Reading nanobody swaps against a DUF4440 protein

The target is a DUF4440 domain-containing protein from Alphaproteobacteria: MNNHDAKELLRVYEQYMACFLANDMDGINSLVTFPITYIADGQAKQLYSFPITPKEMMESKAWDTTIDVQTHVHGVNSSKGHIVSSGTRIRKDQSIIEKYTAFYAFTKTNNCWKMFAISDVILDLQVS

The starting nanobody, numbered sequentially like the target, is: QVQLVETGGGSVQAGDSLTLSCAASERTNERMFVGWYRQVPGKEREPVAALFESIGYINYADSVEGRFTISRDNAKNTMYLRMSSLKPEDTAVYYCAAFVFEDEYTLRNYWGQGTQVTVSS

Folding the sequences together gives this model.
């Protein structure tokens, strides 16, 4: 696994996450190849809009920001990469909405990394 | 564990200047300061000034362009926001953020606890 490719991919993810935290949908969309594959509920859907938006999260969950974000490259070469990122979504009073993990697939075409698949898992409903 | 600490907030009058500082507690890991965000009570957190070091890019919110300047001093492990010509609309809690490479394959995000800026008319 090439350290240069991994750092380059992490910088693209950092830009995506910074745009998400800033509610910048133009920035997010610039980092995505549409249609994007969204994998949820046992299905893979081809979407022409980004499936997880800051605005919807604010409106439906009272989301303020995401903390404890940790992102790891699980495989990368010069044309394709896989990232898993985890975080904790909080309200303005710092109470926890949910914890999540998300898988992202990126492809590099025309010297430009773009996300083309995403799958997320909400972790707050556990288990026993 | 990285800790981000904002200083320099306070109460000022319209037209005044302030400089905010964001100091990171550790120097051992590569880091990318992300920038400054602010939050007015009852509204979403919004970017004020973003620093994208990997691509040499600085982006200011339209409402602060020409009045605010982001900079950093890597030797002091500190990012700054110089705010001039302050307006009552600039009243908010200001946060700094950074991503830190834990290693070549891992990023972690950190937020500061916030510093209050209050601008009276």
């Amino acid at each position: 696994m090439n350290n240069h490719d991994a750092k380059e991919l992490l910088r693209v993810y950092e830009q995506y996450m910074a745009c998400f935290l800033a509610n910048d949908m133009d920035g997010i969309n610039s980092l995505v190849t549409f249609p994007i594959t969204y994998i949820a509920d046992g299905q893979a859907k081809q979407l022409y809009s980004f499936p997880i938006t800051p605005k919807e999260m604010m409106e439906s969950k009272a989301w303020d920001t995401t903390i404890d974000v940790q992102t790891h490259v699980h495989g990368v070469n010069s044309s394709k990469g896989h990232i898993v990122s985890s975080g904790t979504r909080i309200r303005k009073d710092q109470s926890i909405i949910e914890k999540y993990t998300a898988f992202y697939a990126f492809t590099k075409t025309n010297n430009c990394w773009k996300m083309f698949a995403i799958s997320d898992v909400i972790l707050d409903l556990q288990v026993s | 564990q990285v800790q981000l600490v904002e200083t320099g907030g306070g109460s000022v009058q319209a037209g005044d200047s302030l400089t905010l500082s964001c100091a990171a507690s550790e120097r051992t890991n590569e880091r990318m300061f992300v920038g400054w965000y602010r939050q007015v009570p009852g509204k979403e957190r919004e970017p004020v000034a973003a620093l994208f070091e990997s691509i040499g890019y600085i982006n200011y919110a339209d409402s602060v362009e020409g009045r605010f300047t982001i900079s950093r001093d890597n030797a002091k492990n500190t990012m700054y926001l110089r705010m001039s010509s302050l307006k009552p609309e600039d009243t908010a809690v200001y946060y700094c953020a950074a991503f830190v490479f834990e290693d070549e394959y891992t990023l972690r995000n950190y937020w500061g606890q916030g510093t209050q800026v209050t601008v009276s008319s």

Nothing here is measured; all structures and binding effects are computational predictions.

1. Can F52D be regarded as beneficial for engaging the target? Yes, binding is predicted to improve, and this mutant becomes the working design. In CDR2, F52 only grazes target Q15, while D52 sits near the like-charged target E14, which hardly explains a gain. More plausibly, the benefit comes from binder F33, which now packs against target E14 and A18 and hydrogen-bonds to E14 through its backbone.

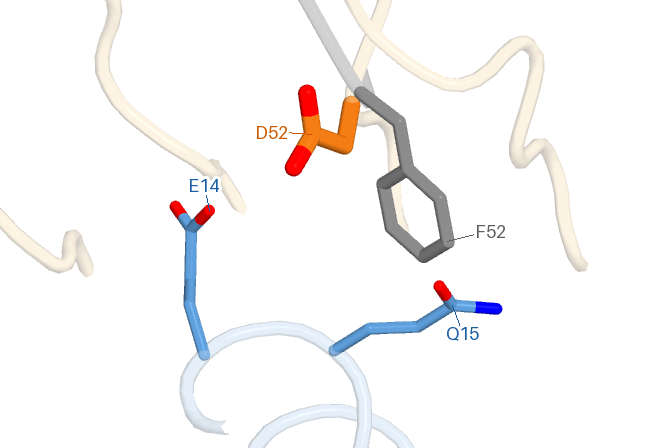
F52D near target E14 and Q15, with the old side chain gray, the new one orange and target residues blue. Throughout, dashed lines are the polar contacts of just the one model drawn; some don't hold up in repeat predictions, and the text doesn't count them.

2. Would you expect T106V to damage the interface? Yes, predicted binding suffers, so the working design stays. In CDR3, threonine both touches and hydrogen-bonds to target H72. Valine has a similar shape but no hydroxyl, so only the packing survives, which may account for the loss in this setting.

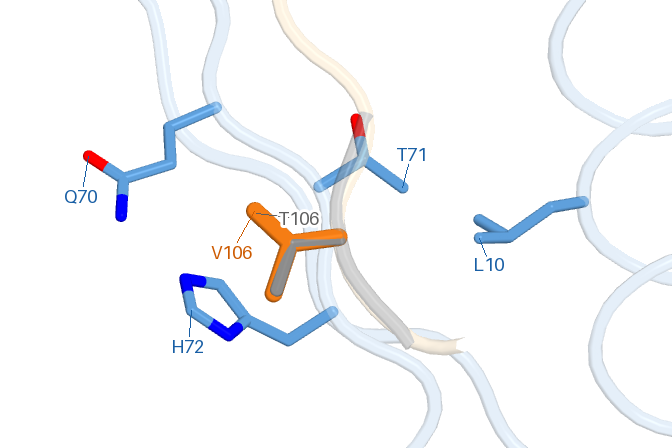
T106V beside target L10, Q70, T71 and H72.

3. Do M32G, F33Y, V34M and E104D together make the association less stable? No, it is predicted to be more stable, and all four are kept. In CDR3, E104 merely rests against target N3; the shorter D104 adds a hydrogen bond to N3 and a salt bridge to target K7. The three CDR1 swaps leave their own contacts much as before. Aspartate is an appealing explanation, but no swap is isolated.

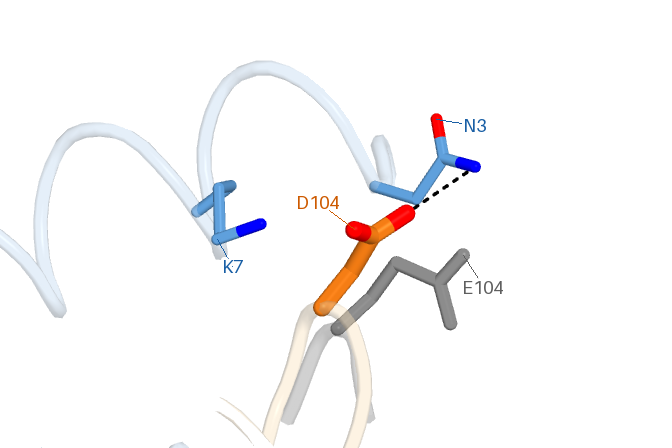
E104D with target N3 and K7.

4. After F99W, F101H, Y105K and L107Q, does binding go down? Yes, it is predicted to fall sharply, and the mutant, which cannot be placed reliably on the target, is dropped. The original CDR3 side chains cover a helical face that includes target A6, L10, E14 and M17. Enlarging one and making three more polar probably disrupts that packing, though the blame cannot be divided.

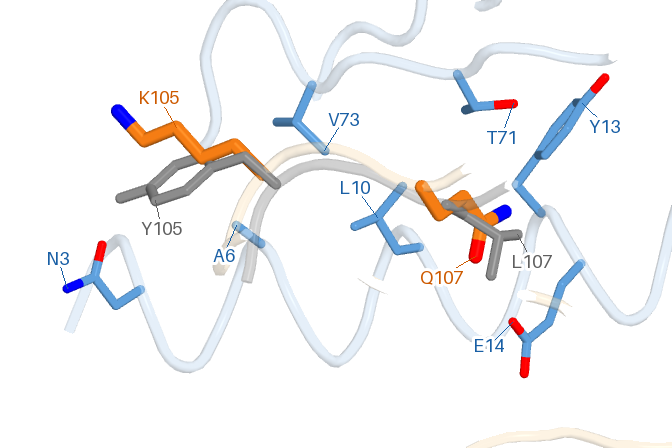
Y105K and L107Q with target N3, A6, L10, Y13, E14, T71 and V73.

5. If the R108L mutant were made, would it lose its grip? Yes, its predicted grip loosens greatly, so arginine stays. R108 in CDR3 lies against target Q70, and hydrogen-bonds to it in the starting design. Leucine cannot offer that polar pairing, but with no dependable model of the bound mutant, the cause remains a guess.

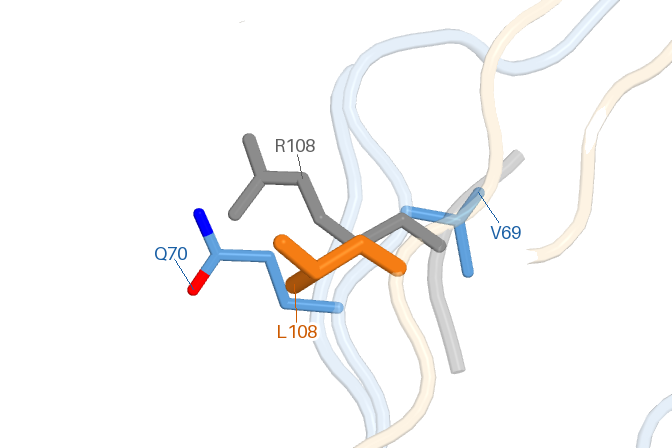
R108L beside target V69 and Q70.

6. Does the mutant with N29F and I55T lose or gain affinity relative to the working design? It gains predicted affinity, and both swaps carry forward. Neither position, in CDR1 and CDR2 respectively, touches the target steadily before or after. The effect may be indirect: binder Y33 now reaches target Q15, and binder D52 no longer sits close to target E14.

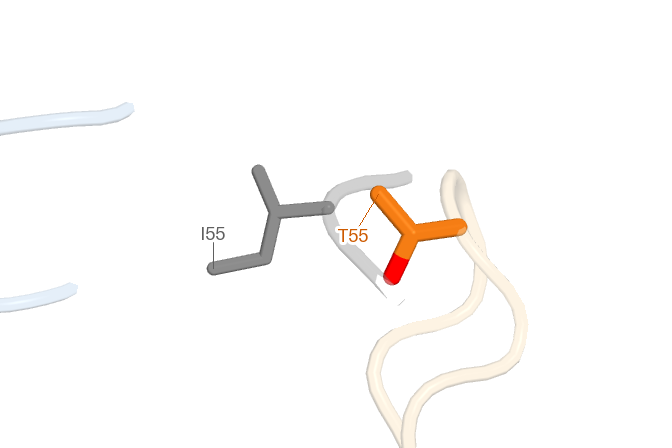
I55T, with no target residue near enough to draw.

7. Can D104M be regarded as beneficial? No, it is predicted to be strongly detrimental and is discarded. Methionine still touches target N3 but loses aspartate's salt bridge and backbone hydrogen bond with target K7. Binder E30 also loses its salt bridge to K7, so a greasy side chain seems ill suited to this polar corner.

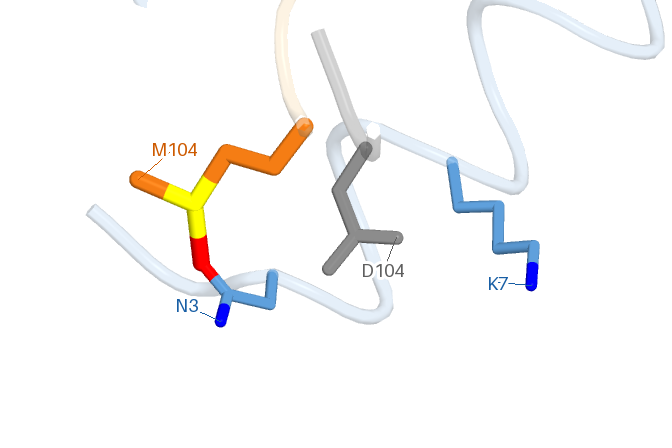
D104M with target N3 and K7.

8. Would you expect G32P with T106V to damage the interface? Yes, predicted binding suffers badly, and neither is kept. V106 again gives up the hydrogen bond to target H72, and P32 loses glycine's faint contact with target E14. Binder Y33 also leaves target Q15. Proline's rigid backbone may distort CDR1, although this pair cannot establish that.

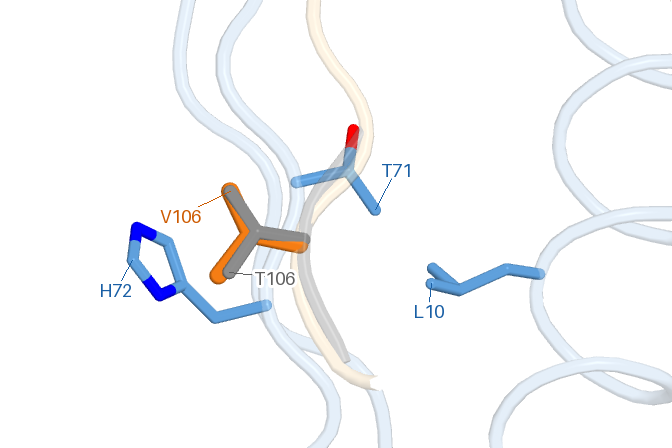
T106V with target L10, T71 and H72.

9. Does N109L make the association less stable? No, predicted stability rises, and leucine joins the working design. Like asparagine, it packs on target V69 and pairs with its backbone, but it also reaches target L21. A hydrophobic CDR3 side chain spanning these two hydrophobic residues is the likely benefit.

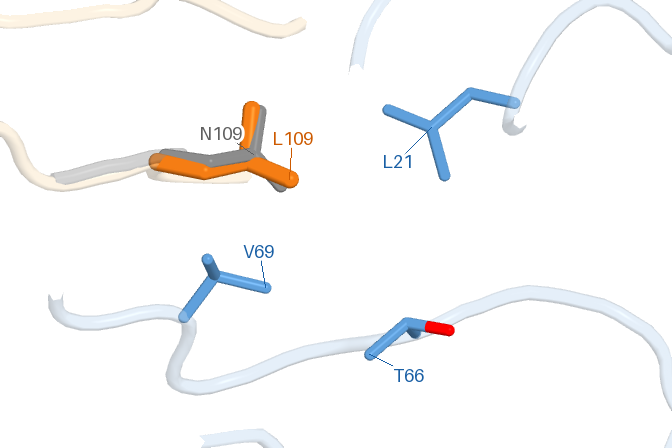
N109L among target L21, T66 and V69.

10. After Y33F, D103L, R108F and L109N, does binding go down? Yes, predicted binding drops steeply, with no trustworthy bound arrangement, and the mutant is set aside. It removes the arginine that hydrogen-bonds to target Q70 and undoes the helpful leucine, either of which could matter. The roles of Y33, on target E14, Q15 and A18, and D103, which just brushes target L10, cannot be separated.

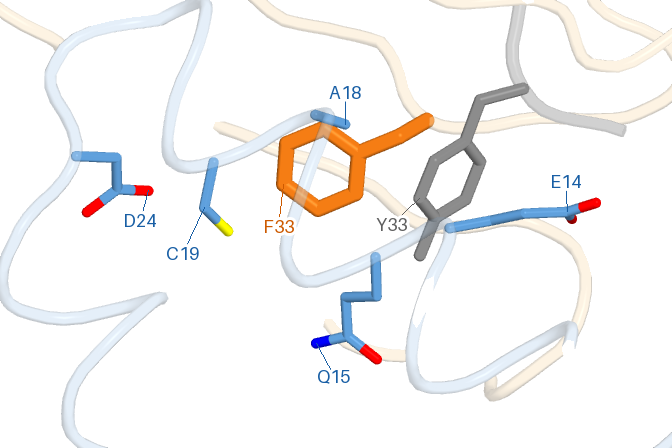
Y33F with target E14, Q15, A18, C19 and D24.

11. If D104S and L107H were made together, would the grip loosen? Yes, it is predicted to loosen, so both are rejected. H107 keeps leucine's contacts, touches target Y13 and adds hydrogen bonds to target E14 and T71. S104, however, loses the hydrogen bond to target N3 and the salt bridge to target K7. New polar bonds may not repay those losses or the cost of burying histidine.

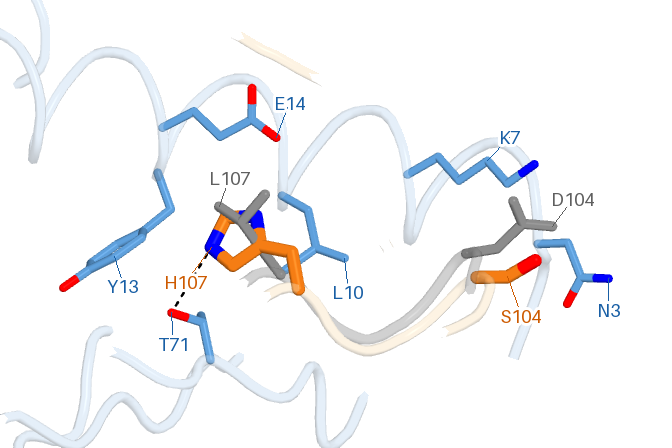
L107H and D104S with target N3, K7, L10, Y13, E14 and T71.

12. Does the mutant with D103E and D104T lose or gain affinity? It loses predicted affinity, leaving the working design unchanged. E103 gives up only a marginal contact with target L10. T104 still touches target N3 but forfeits aspartate's polar bonds to N3 and K7, making it the likelier culprit.

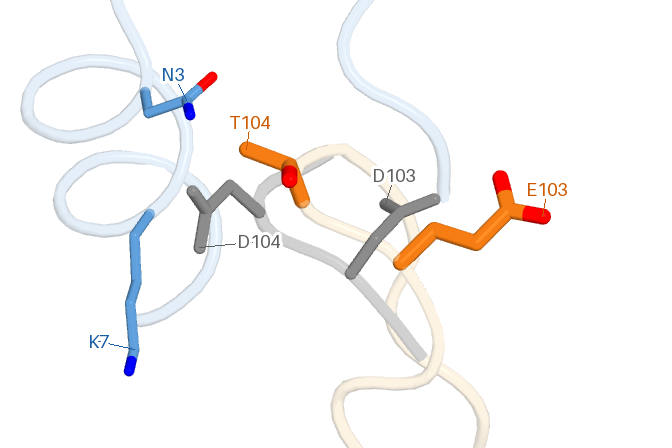
D104T and D103E near target N3 and K7.

13. Can T106V be regarded as beneficial in the present working design? No, it is predicted to be about neutral, and threonine stays. Once more the hydrogen bond to target H72 disappears while packing remains. Given the earlier loss, that bond's value appears to depend on the surrounding design.

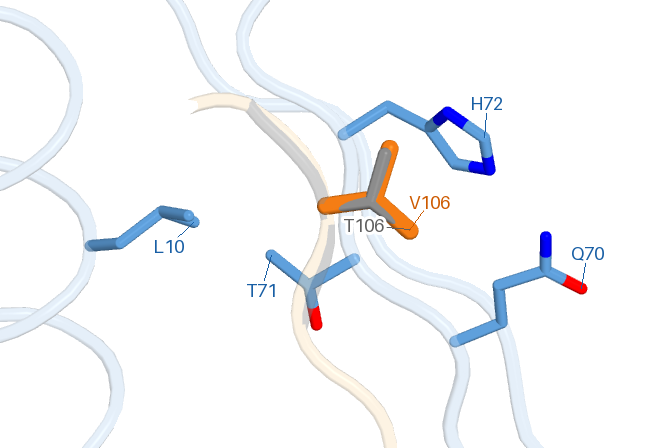
T106V near target L10, Q70, T71 and H72.

14. Would you expect R31I with E53W to damage the interface? No, predicted binding benefits, and this mutant becomes the working design. Neither the CDR1 nor the CDR2 position has a steady target contact with either side chain. Binder D104 even loses its salt bridge to target K7, and T106 its hydrogen bond to target H72. The contacts do not explain this gain.

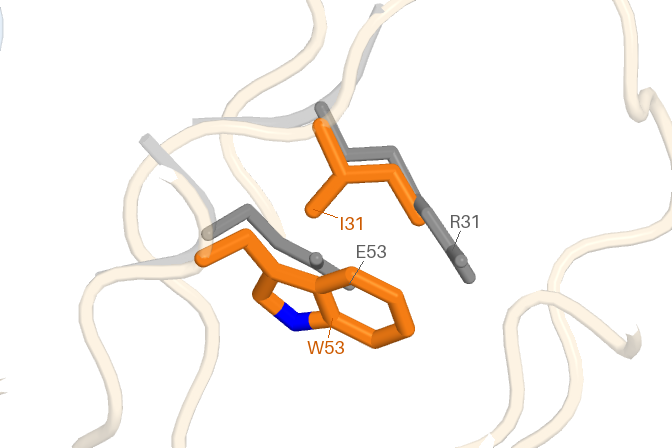
R31I and E53W, with no target residue within drawing range.

15. Does G32Y make the association less stable? Yes, predicted stability falls, so glycine stays. Tyrosine packs against target R11 and E14, which glycine scarcely reaches. But binder Y33 loses its backbone hydrogen bond to E14 and its packing on target Q15 and A18. The added ring seems to displace a more useful neighbour.

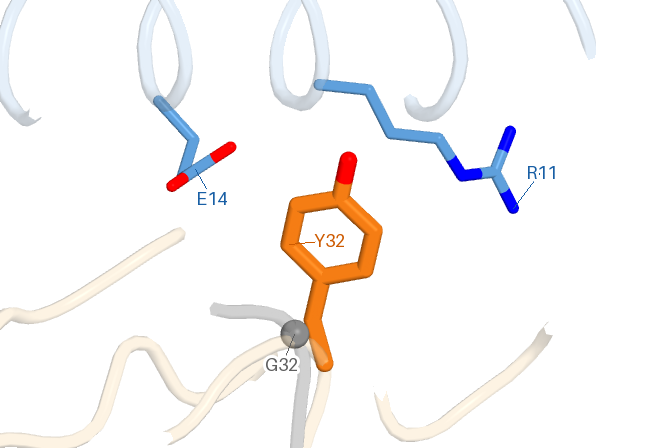
G32Y against target R11 and E14.

16. After G32R and D104E, does binding go down? Yes, it is predicted to go down a long way, and neither is kept. R32 forms a salt bridge with target E14 but approaches the like-charged target R11, and binder Y33 loses the same contacts as with tyrosine. E104 touches target N3 and K7 but lacks aspartate's hydrogen bond to N3. Either swap could contribute.

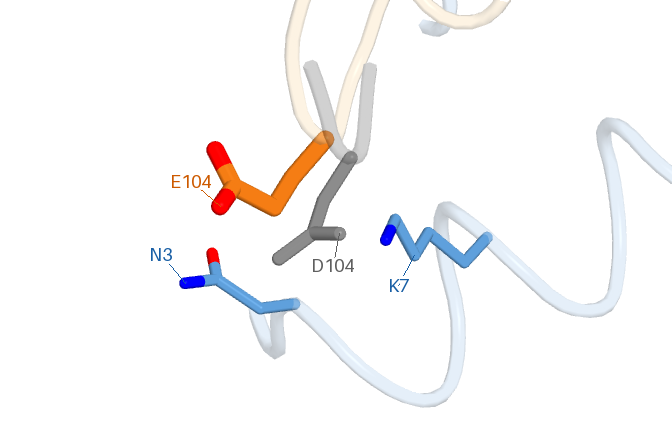
D104E with target N3 and K7.

The best design overall is mutant 14, predicted to bind far better than the start. It carries N29F, R31I, M32G, F33Y, V34M, F52D, E53W, I55T, E104D and N109L.

Its sequence is: QVQLVETGGGSVQAGDSLTLSCAASERTFEIGYMGWYRQVPGKEREPVAALDWSTGYINYADSVEGRFTISRDNAKNTMYLRMSSLKPEDTAVYYCAAFVFEDDYTLRLYWGQGTQVTVSS

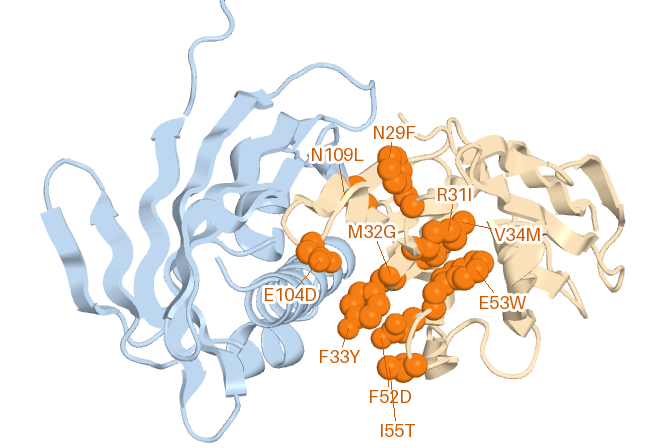
The final complex, with the target pale blue, the binder pale orange and side chains changed from the start as orange spheres.

What does this target want? The predictions favor aromatic and hydrophobic cover for its helical face: binder Y33, F99, F101, Y105 and L107 lie along the stretch from target N3 to A18, though their individual worth is untested. Binder Y105, L107 and L109 also pair backbones with target V73, T71 and V69, and leucine at 109 usefully reaches target L21. In the framework, W111 packs on target L21 and R45 pairs with target D64.

At the polar edges, the predictions favor binder D104 beside target N3 and K7, and R108 against target Q70. Binder D52 ends up paired with target R11, and E30 with target K7. Threonine at binder position 106 is the safer choice, although its hydrogen bond can be dispensable.

They disfavor replacing binder D104 or R108, making the CDR3 core polar wholesale, and putting tyrosine, arginine or proline in place of binder G32, where glycine appears to leave Y33 well seated. A new contact can cost a neighbour a better one.